# Side-chain swaps in a minibinder against a YlxR domain protein

The target, a YlxR domain-containing protein from a Chloroflexota bacterium: MTKSRHIPLRSCIACGLKIPKRQLIRIVNTEQSSVTVDIVGREPGRGAYVCRSPNCWGQVFEKGILDRTFKQRISTKDLEPIRTYYQENVARQDS

The starting design, an 86-residue minibinder: SGPEENFSEEVLDLVIDLFDVAMSEEDPEELLENTDDLDEEEMEEFIEYYEILLKRVKGKMRKKVQKLQKKIKKEWYKKQKKLKQQ

Co-folded model of the target and the binder:
């Protein structure tokens, strides 16, 4: 069976750019307040999507965007794995 | 077998979109447009994976995603009827 592909689009919570969600990084919040990077994209919960751009991630960490998006206070402990992921996987290396 | 091994990535992505949209309370228009394009086999996969993930959520999240899923099925069925009438 031949079929059209569906490309789910999401908006980056920092810049609002609407692009295929596979080009964005999903941060998921469960109802029990667990906030993590969802690398595989399979976790049920409220998703927040962020461009891979350092500008967008800078805004996410500087301006409390996750707290507003998830409508909860996100502890420094919970933010640490997310910041580590950004530093190791998103921050731009030399070209 | 594992759930993701049996379903297309497009379907898995759309089920996650269902949870995202339901929890954000954003306008579901884009989601409905995407799910309306599923064929019968894809809709079966969508519902099956949705049921699997639904077991992992409770309370308000569960209610919100169930409400949106019912709307998705209703719109999909309406479109299938129109396609049959052509």
């Amino acid at each position: 069976m031949t079929k059209s592909r569906h490309i789910p689009l999401r908006s980056c919570i920092a810049c609002g750019l609407k692009i295929p969600k596979r080009q964005l990084i999903r941060i998921v919040n469960t109802e029990q307040s667990s906030v993590t990077v969802d690398i595989v994209g399979r976790e049920p919960g409220r998703g927040a999507y962020v461009c891979r751009s350092p500008n967008c991630w800078g805004q996410v960490f500087e301006k409390g965007i996750l707290d507003r998006t998830f409508k909860q206070r996100i502890s420094t402990k919970d933010l640490e794995p997310i910041r580590t992921y950004y530093q190791e996987n998103v921050a731009r290396q030399d070209s | 077998s594992g759930p993701e091994e049996n379903f297309s990535e497009e379907v898995l992505d759309l089920v996650i979109d269902l949870f995202d949209v339901a929890m954000s309370e954003e306008d579901p228009e884009e989601l409905l447009e995407n799910t309306d394009d599923l064929d019968e086999e894809e809709m079966e996969e969508f519902i099956e994976y949705y049921e699997i993930l639904l077991k992992r959520v409770k309370g308000k999240m569960r209610k919100k995603v169930q409400k949106l899923q019912k709307k998705i099925k209703k719109e999909w069925y309406k479109k299938q009827k129109k396609l049959k009438q052509q």

The site is strongly basic. Acidic side chains on binder helix 1 face target Arg10, Lys21, Arg22 and Arg26, while nonpolar ones rest against the target segment from Arg42 to Arg46. Helix 2 lies near target His6, and helix 3 reaches target Lys3 and Pro44.

All structures and outcomes here are computed rather than measured. Each variant is compared with its parent, the best design so far, and residues belong to the binder unless marked as the target's.

## E30T

Predicted affinity increases with E30T. Glu30, on helix 2, forms a salt bridge with target Lys18, whereas the shorter, neutral threonine only grazes target His6.

The benefit may lie in changes along helix 1. Glu9 switches its salt bridge from target Arg22 to target Arg42, and Asp13 goes from packing against target Lys21 to pairing with its charge, although Asp20 loses a hydrogen bond to the backbone of target Gly47. This variant becomes the parent.

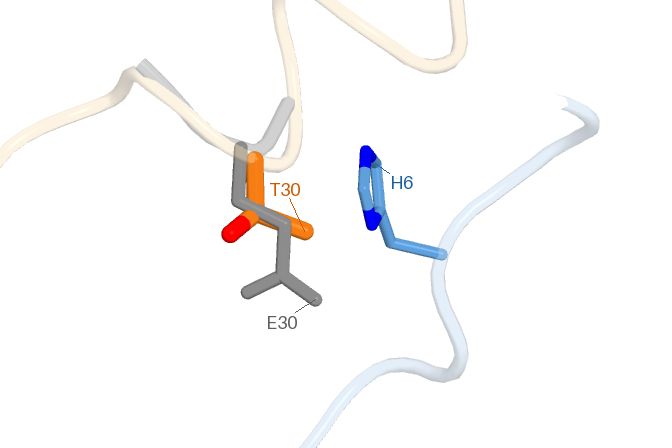
E30T near target His6, with the old binder laid onto the new pose, the old side chain gray, the new one orange and the target residue blue. The close-ups each come from a single predicted structure, whose polar contacts are dashed; the text counts only contacts that most of the models share.

## L12D

With L12D, predicted affinity falls sharply. Leu12, on helix 1, lies against target Arg42, and with aspartate there the binder cannot be placed reliably. An acid beside an arginine sounds attractive, but arginine also has a hydrocarbon stem, and the short carboxylate probably cannot replace leucine's nonpolar contact.

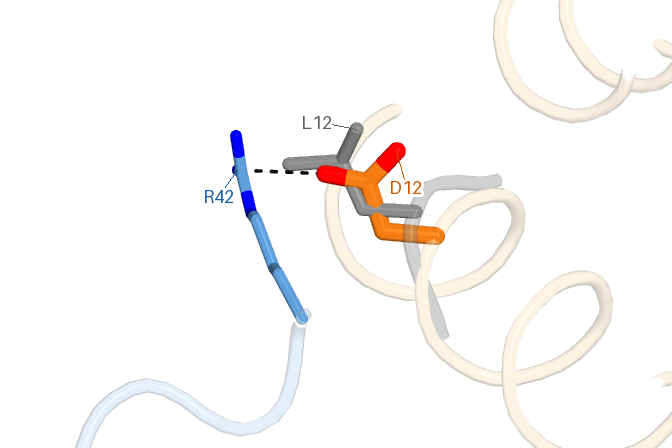
L12D beside target Arg42.

## D17W

The calculation strongly disfavors D17W. In the parent, Asp17 on helix 1 touches target Pro8 and forms salt bridges with target Arg10 and Lys21. The variant has no dependable pose to inspect, but tryptophan removes the charge that suits those basic neighbors and may also crowd them.

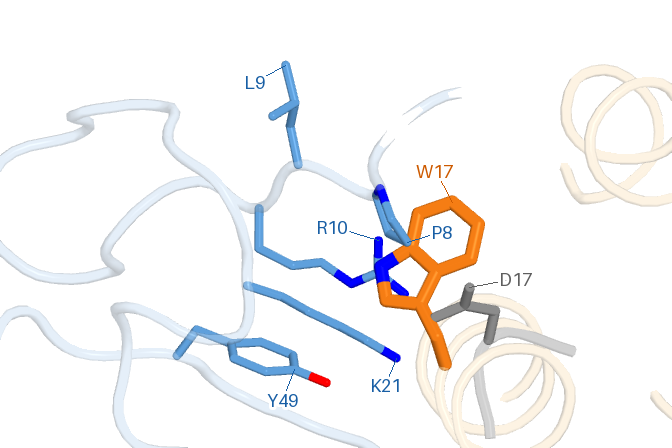
D17W laid onto the parent's pose, with target Pro8, Leu9, Arg10, Lys21 and Tyr49.

## R56Y

R56Y scores far below the parent. Arg56, on helix 3, pairs with target Glu43 and leans on target Pro44, and tyrosine keeps only the proline contact. Elsewhere, the bridge from Asp13 to target Lys21 disappears, and Met23 replaces Met61 against target Gly45. The lost charge pairs are the likeliest cost, so Arg56 stays.

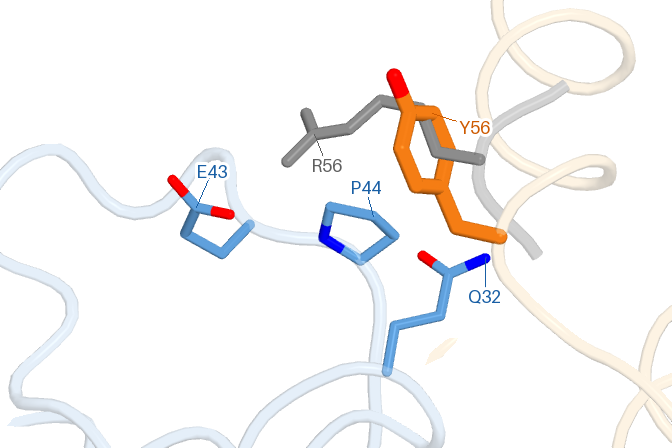
R56Y with target Gln32, Glu43 and Pro44.

## D17P

Predicted affinity decreases steeply with D17P, and no convincing binding pose emerges. Like tryptophan, proline cannot form aspartate's bridges to target Arg10 and Lys21. It also lacks a backbone amide hydrogen and may distort helix 1. That such different replacements both fare badly suggests the missing carboxylate is a shared cause.

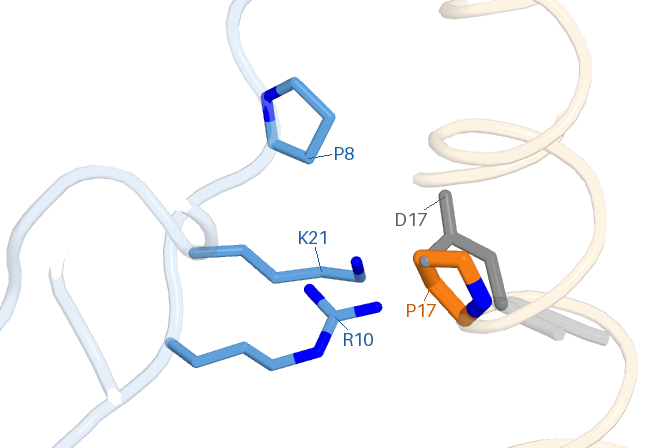
D17P with target Pro8, Arg10 and Lys21.

## E33Y

E33Y leaves predicted affinity about the same. Glu33, on helix 2, both packs against target His6 and hydrogen-bonds to it, while tyrosine retains just the packing. Contact between the two rings may make up for the missing bond, but there is no net advantage and the swap is not kept.

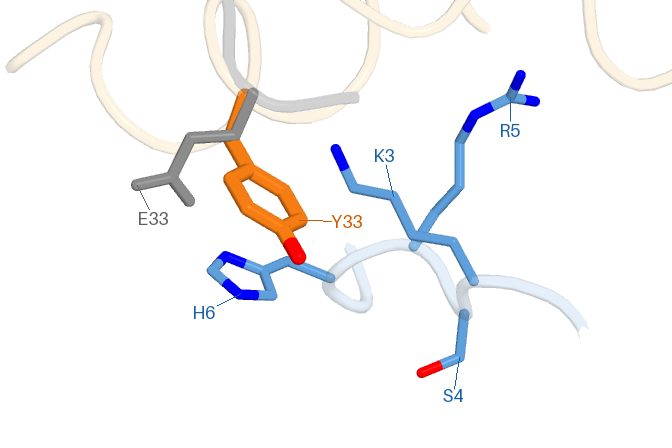
E33Y with target Lys3, Ser4, Arg5 and His6.

## L12M + D37E

Predicted affinity rises with L12M + D37E. Methionine, flexible and nonpolar, preserves the contact that Leu12 makes with target Arg42. On helix 2, the backbone hydrogen bond from Asp37 to target Arg5 gives way to a glancing contact between Glu37 and target Ser4.

Glu42 also gains a salt bridge to target Lys3, Met23 takes over from Met61 at target Gly45, and Glu33 loses its hydrogen bond to target His6. Neither swap can be credited on its own, and both pass into the new parent.

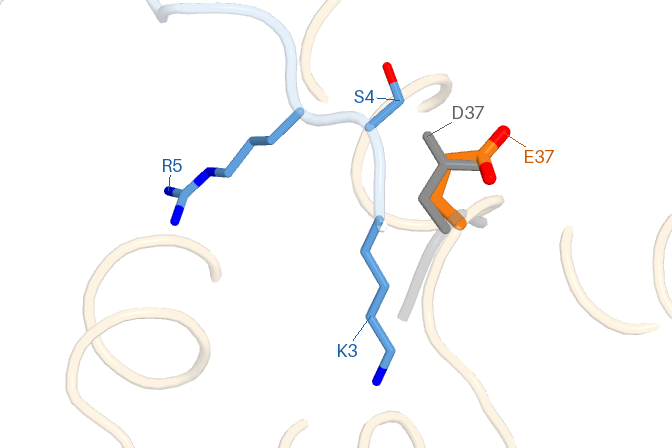
D37E with target Lys3, Ser4 and Arg5.

## L53Q

L53Q scores about level with the parent. Leu53, on helix 3, sits against target Pro44, and glutamine does the same. Its methylene groups presumably offer the proline ring enough surface in this setting, despite the polar tip. The parent retains leucine.

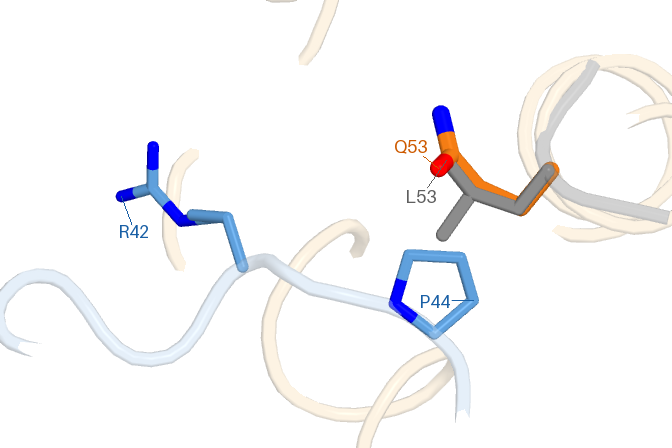
L53Q with target Arg42 and Pro44.

## D39S + L53M

The calculation is largely indifferent to D39S + L53M. Serine gives up the salt bridge between loop residue Asp39 and target Lys3 and finds no lasting partner, while Met53 maintains the packing against target Pro44. The bridge may be dispensable because Glu42 also pairs with that lysine, or the swaps may offset each other. Neither is carried forward.

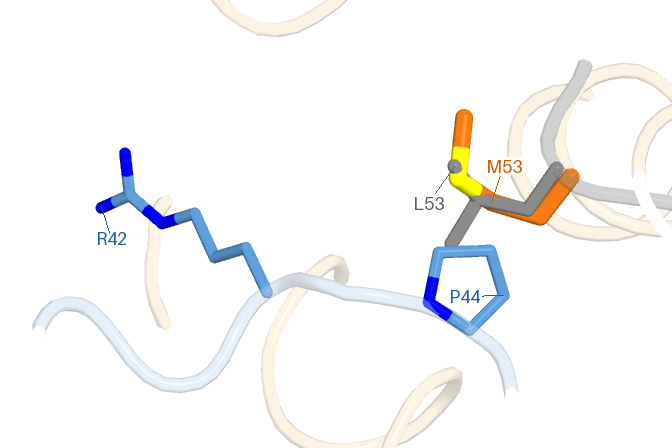
L53M with target Arg42 and Pro44.

## P28K

P28K is favored by the calculation. Neither proline nor lysine at this helix 2 position makes a persistent contact with the target, but the preceding loop gains some. Glu26 now hydrogen-bonds to both the side chain and backbone of target Ser11, and Asp27 to the backbone of target Leu9, while Met23 loses touch with target Gly45.

The effect looks indirect: removing proline's constraint on the backbone may let the loop settle against the target strand. Lys28 joins the parent.

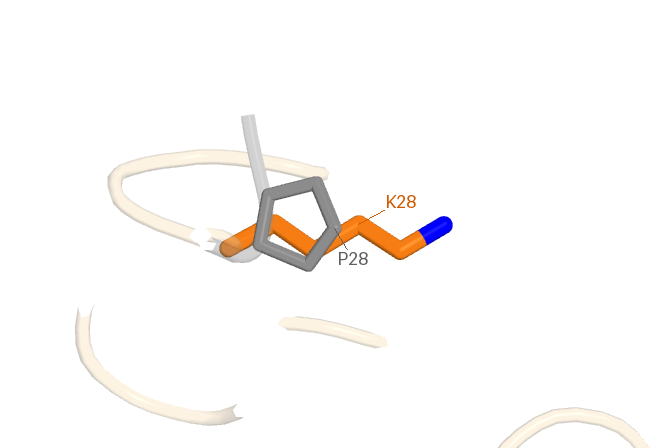
P28K, with no target residue close enough to draw.

## L53Q on the Lys28 parent

This time, predicted affinity falls a long way with L53Q. Leu53 still rests on target Pro44 in the parent, but the glutamine variant has no well-defined pose.

The only sequence difference from the earlier, neutral test is P28K. Perhaps the arrangement with the loop engaged depends more on a nonpolar residue at 53, though the contacts do not show why. Tolerance of a swap in one parent need not carry over to the next.

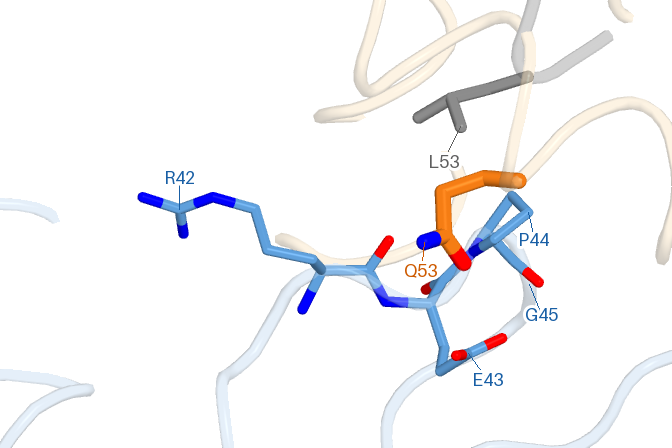
L53Q laid onto the parent's pose, with target Arg42, Glu43, Pro44 and Gly45.

## D13Y

D13Y scores below the parent. Asp13, on helix 1, bridges to target Lys21 and Arg42, and tyrosine trades these pairings for a hydrogen bond to the backbone of target Val40.

Glu26 gains a backbone hydrogen bond to target Arg10, and Glu42 packs against target Lys3. However, packing is lost between Asp20 and target Arg10, and between Val57 and target Pro44. The new contacts apparently do not repay the loss of an acid between basic side chains.

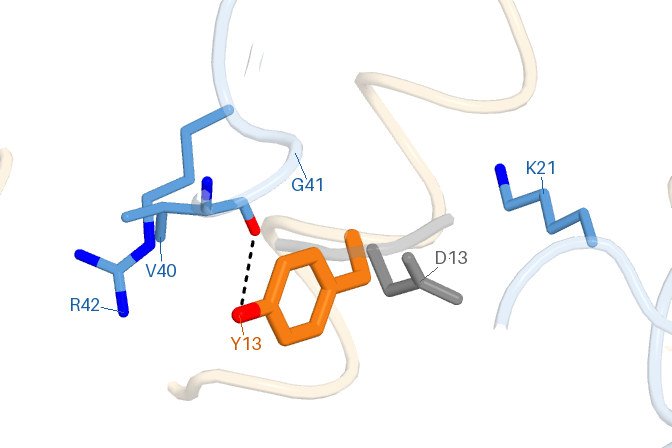
D13Y with target Lys21, Val40, Gly41 and Arg42.

## F7Y

Predicted affinity hardly moves with F7Y. The position lies in the loop before helix 1, where neither ring holds a contact with the target. The added hydroxyl seems to have nothing to offer the interface, and Phe7 stays.

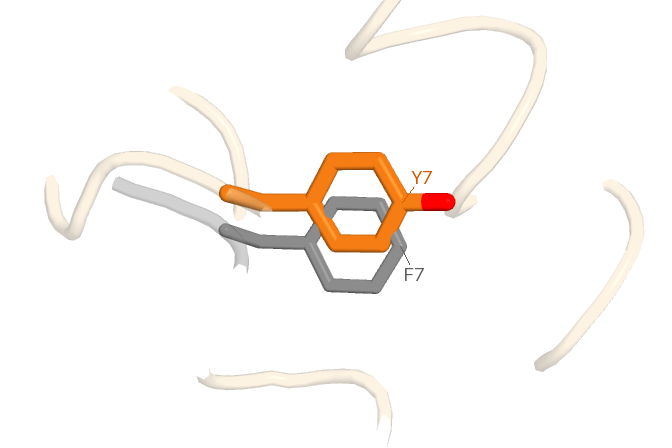
F7Y, with no target residue near enough to show.

## K70N

K70N scores much like the parent. Neither lysine nor asparagine engages the target from this spot on helix 4. Removing a positive charge might be expected to help against a basic site, but this one is probably too remote, and the swap is not adopted.

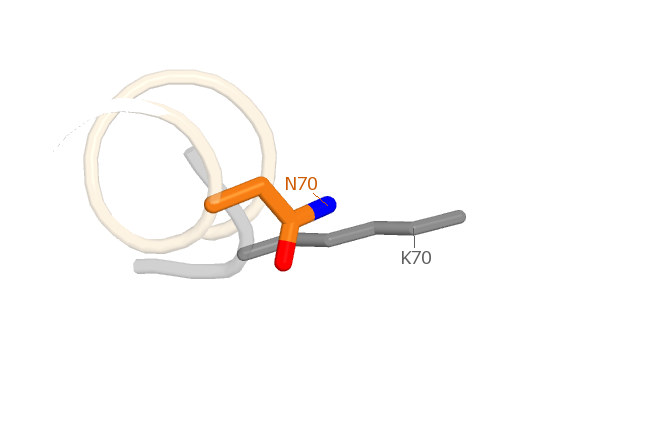
K70N, with no target residue within drawing range.

## Y49E

Y49E is heavily disfavored by the calculation. Tyr49, on helix 3, only brushes target Arg42, yet the glutamate variant cannot be positioned with any certainty. So slight a contact does not explain the result. The ring may support the binder's own helical packing, or a new acid may sit poorly near an already acidic helix 1.

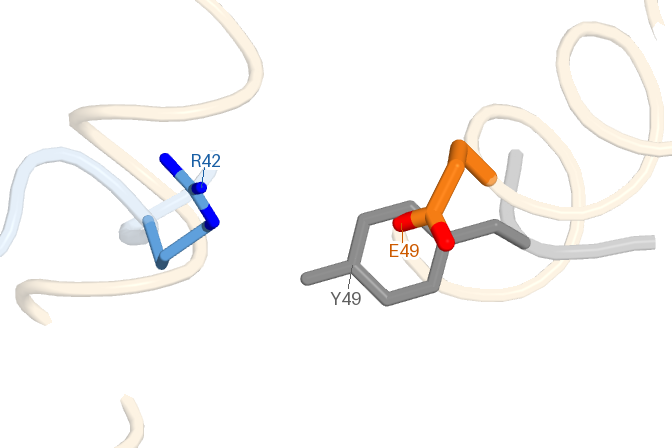
Y49E laid onto the parent's pose, beside target Arg42.

## M23Y

With M23Y, predicted affinity holds roughly steady. Met23, on helix 1, lies against target Arg46 and hydrogen-bonds to it through its own backbone. Tyrosine loses that bond but spreads across target Gly45 and Arg46. Broader packing seems to balance the loss, and the parent keeps methionine.

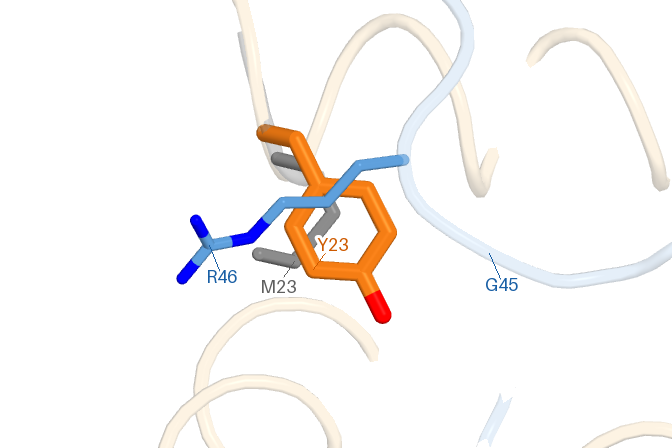
M23Y with target Gly45 and Arg46.

## E33L + L53Q

Predicted affinity decreases greatly with E33L + L53Q, and the modelled pose is unreliable. Leucine cannot reproduce the hydrogen bond from Glu33 to target His6, and glutamine puts a polar group where Leu53 meets target Pro44. L53Q alone causes a large drop in this parent, so it could account for the result, leaving the effect of E33L unresolved.

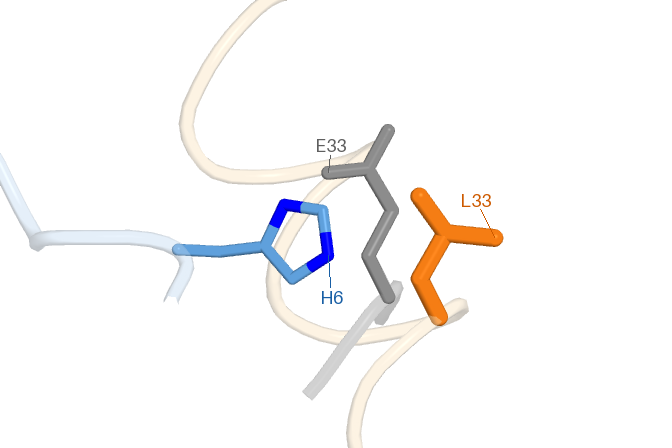
E33L laid onto the parent's pose, beside target His6.

## E30T + L12M + D37E + P28K

The best design of the run carries these four swaps, scores far above the start and has a confidently predicted interface.

Its sequence: SGPEENFSEEVMDLVIDLFDVAMSEEDKETLLENTDELDEEEMEEFIEYYEILLKRVKGKMRKKVQKLQKKIKKEWYKKQKKLKQQ

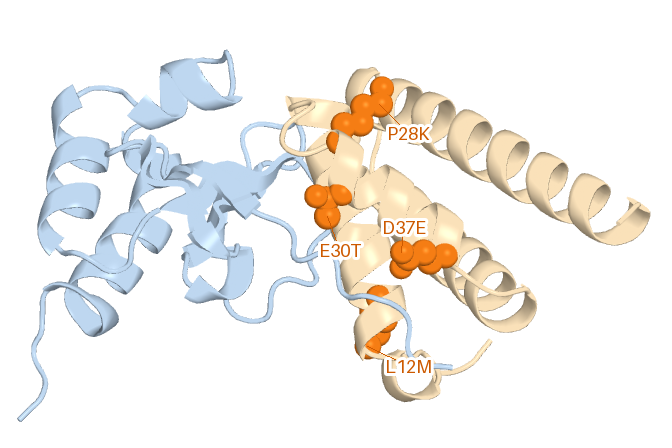
The whole final complex, with the target pale blue, the binder pale orange and side chains that differ from the start as orange spheres.

## What this target wants from a binder

The predictions favor an acidic face on helix 1. Asp13 pairs with target Lys21 and Arg42, and Asp17 with target Arg10 and Lys21, and every replacement tried at either lowers predicted affinity. Glu9 adds a bridge to target Arg42, and Asp20 to target Arg10 and Arg26, though neither is tested directly. At target Glu43 the charges reverse, and Arg56 is preferred to tyrosine.

Beside these charges, the calculation favors nonpolar packing: leucine or methionine at 12 against target Arg42, and Leu53 with Phe19 and Val57 around target Pro44. Position 23 accepts methionine or tyrosine against target Arg46, and position 33 glutamate or tyrosine against target His6. Threonine is preferred to glutamate at 30, and lysine to proline at 28, the latter apparently letting Glu26 and Asp27 hydrogen-bond to the target strand.

The predictions argue against adding acids indiscriminately, since both Asp12 and Glu49 are costly despite the basic site. They also advise against tryptophan or proline at 17, and against glutamine at 53 once Lys28 is in place.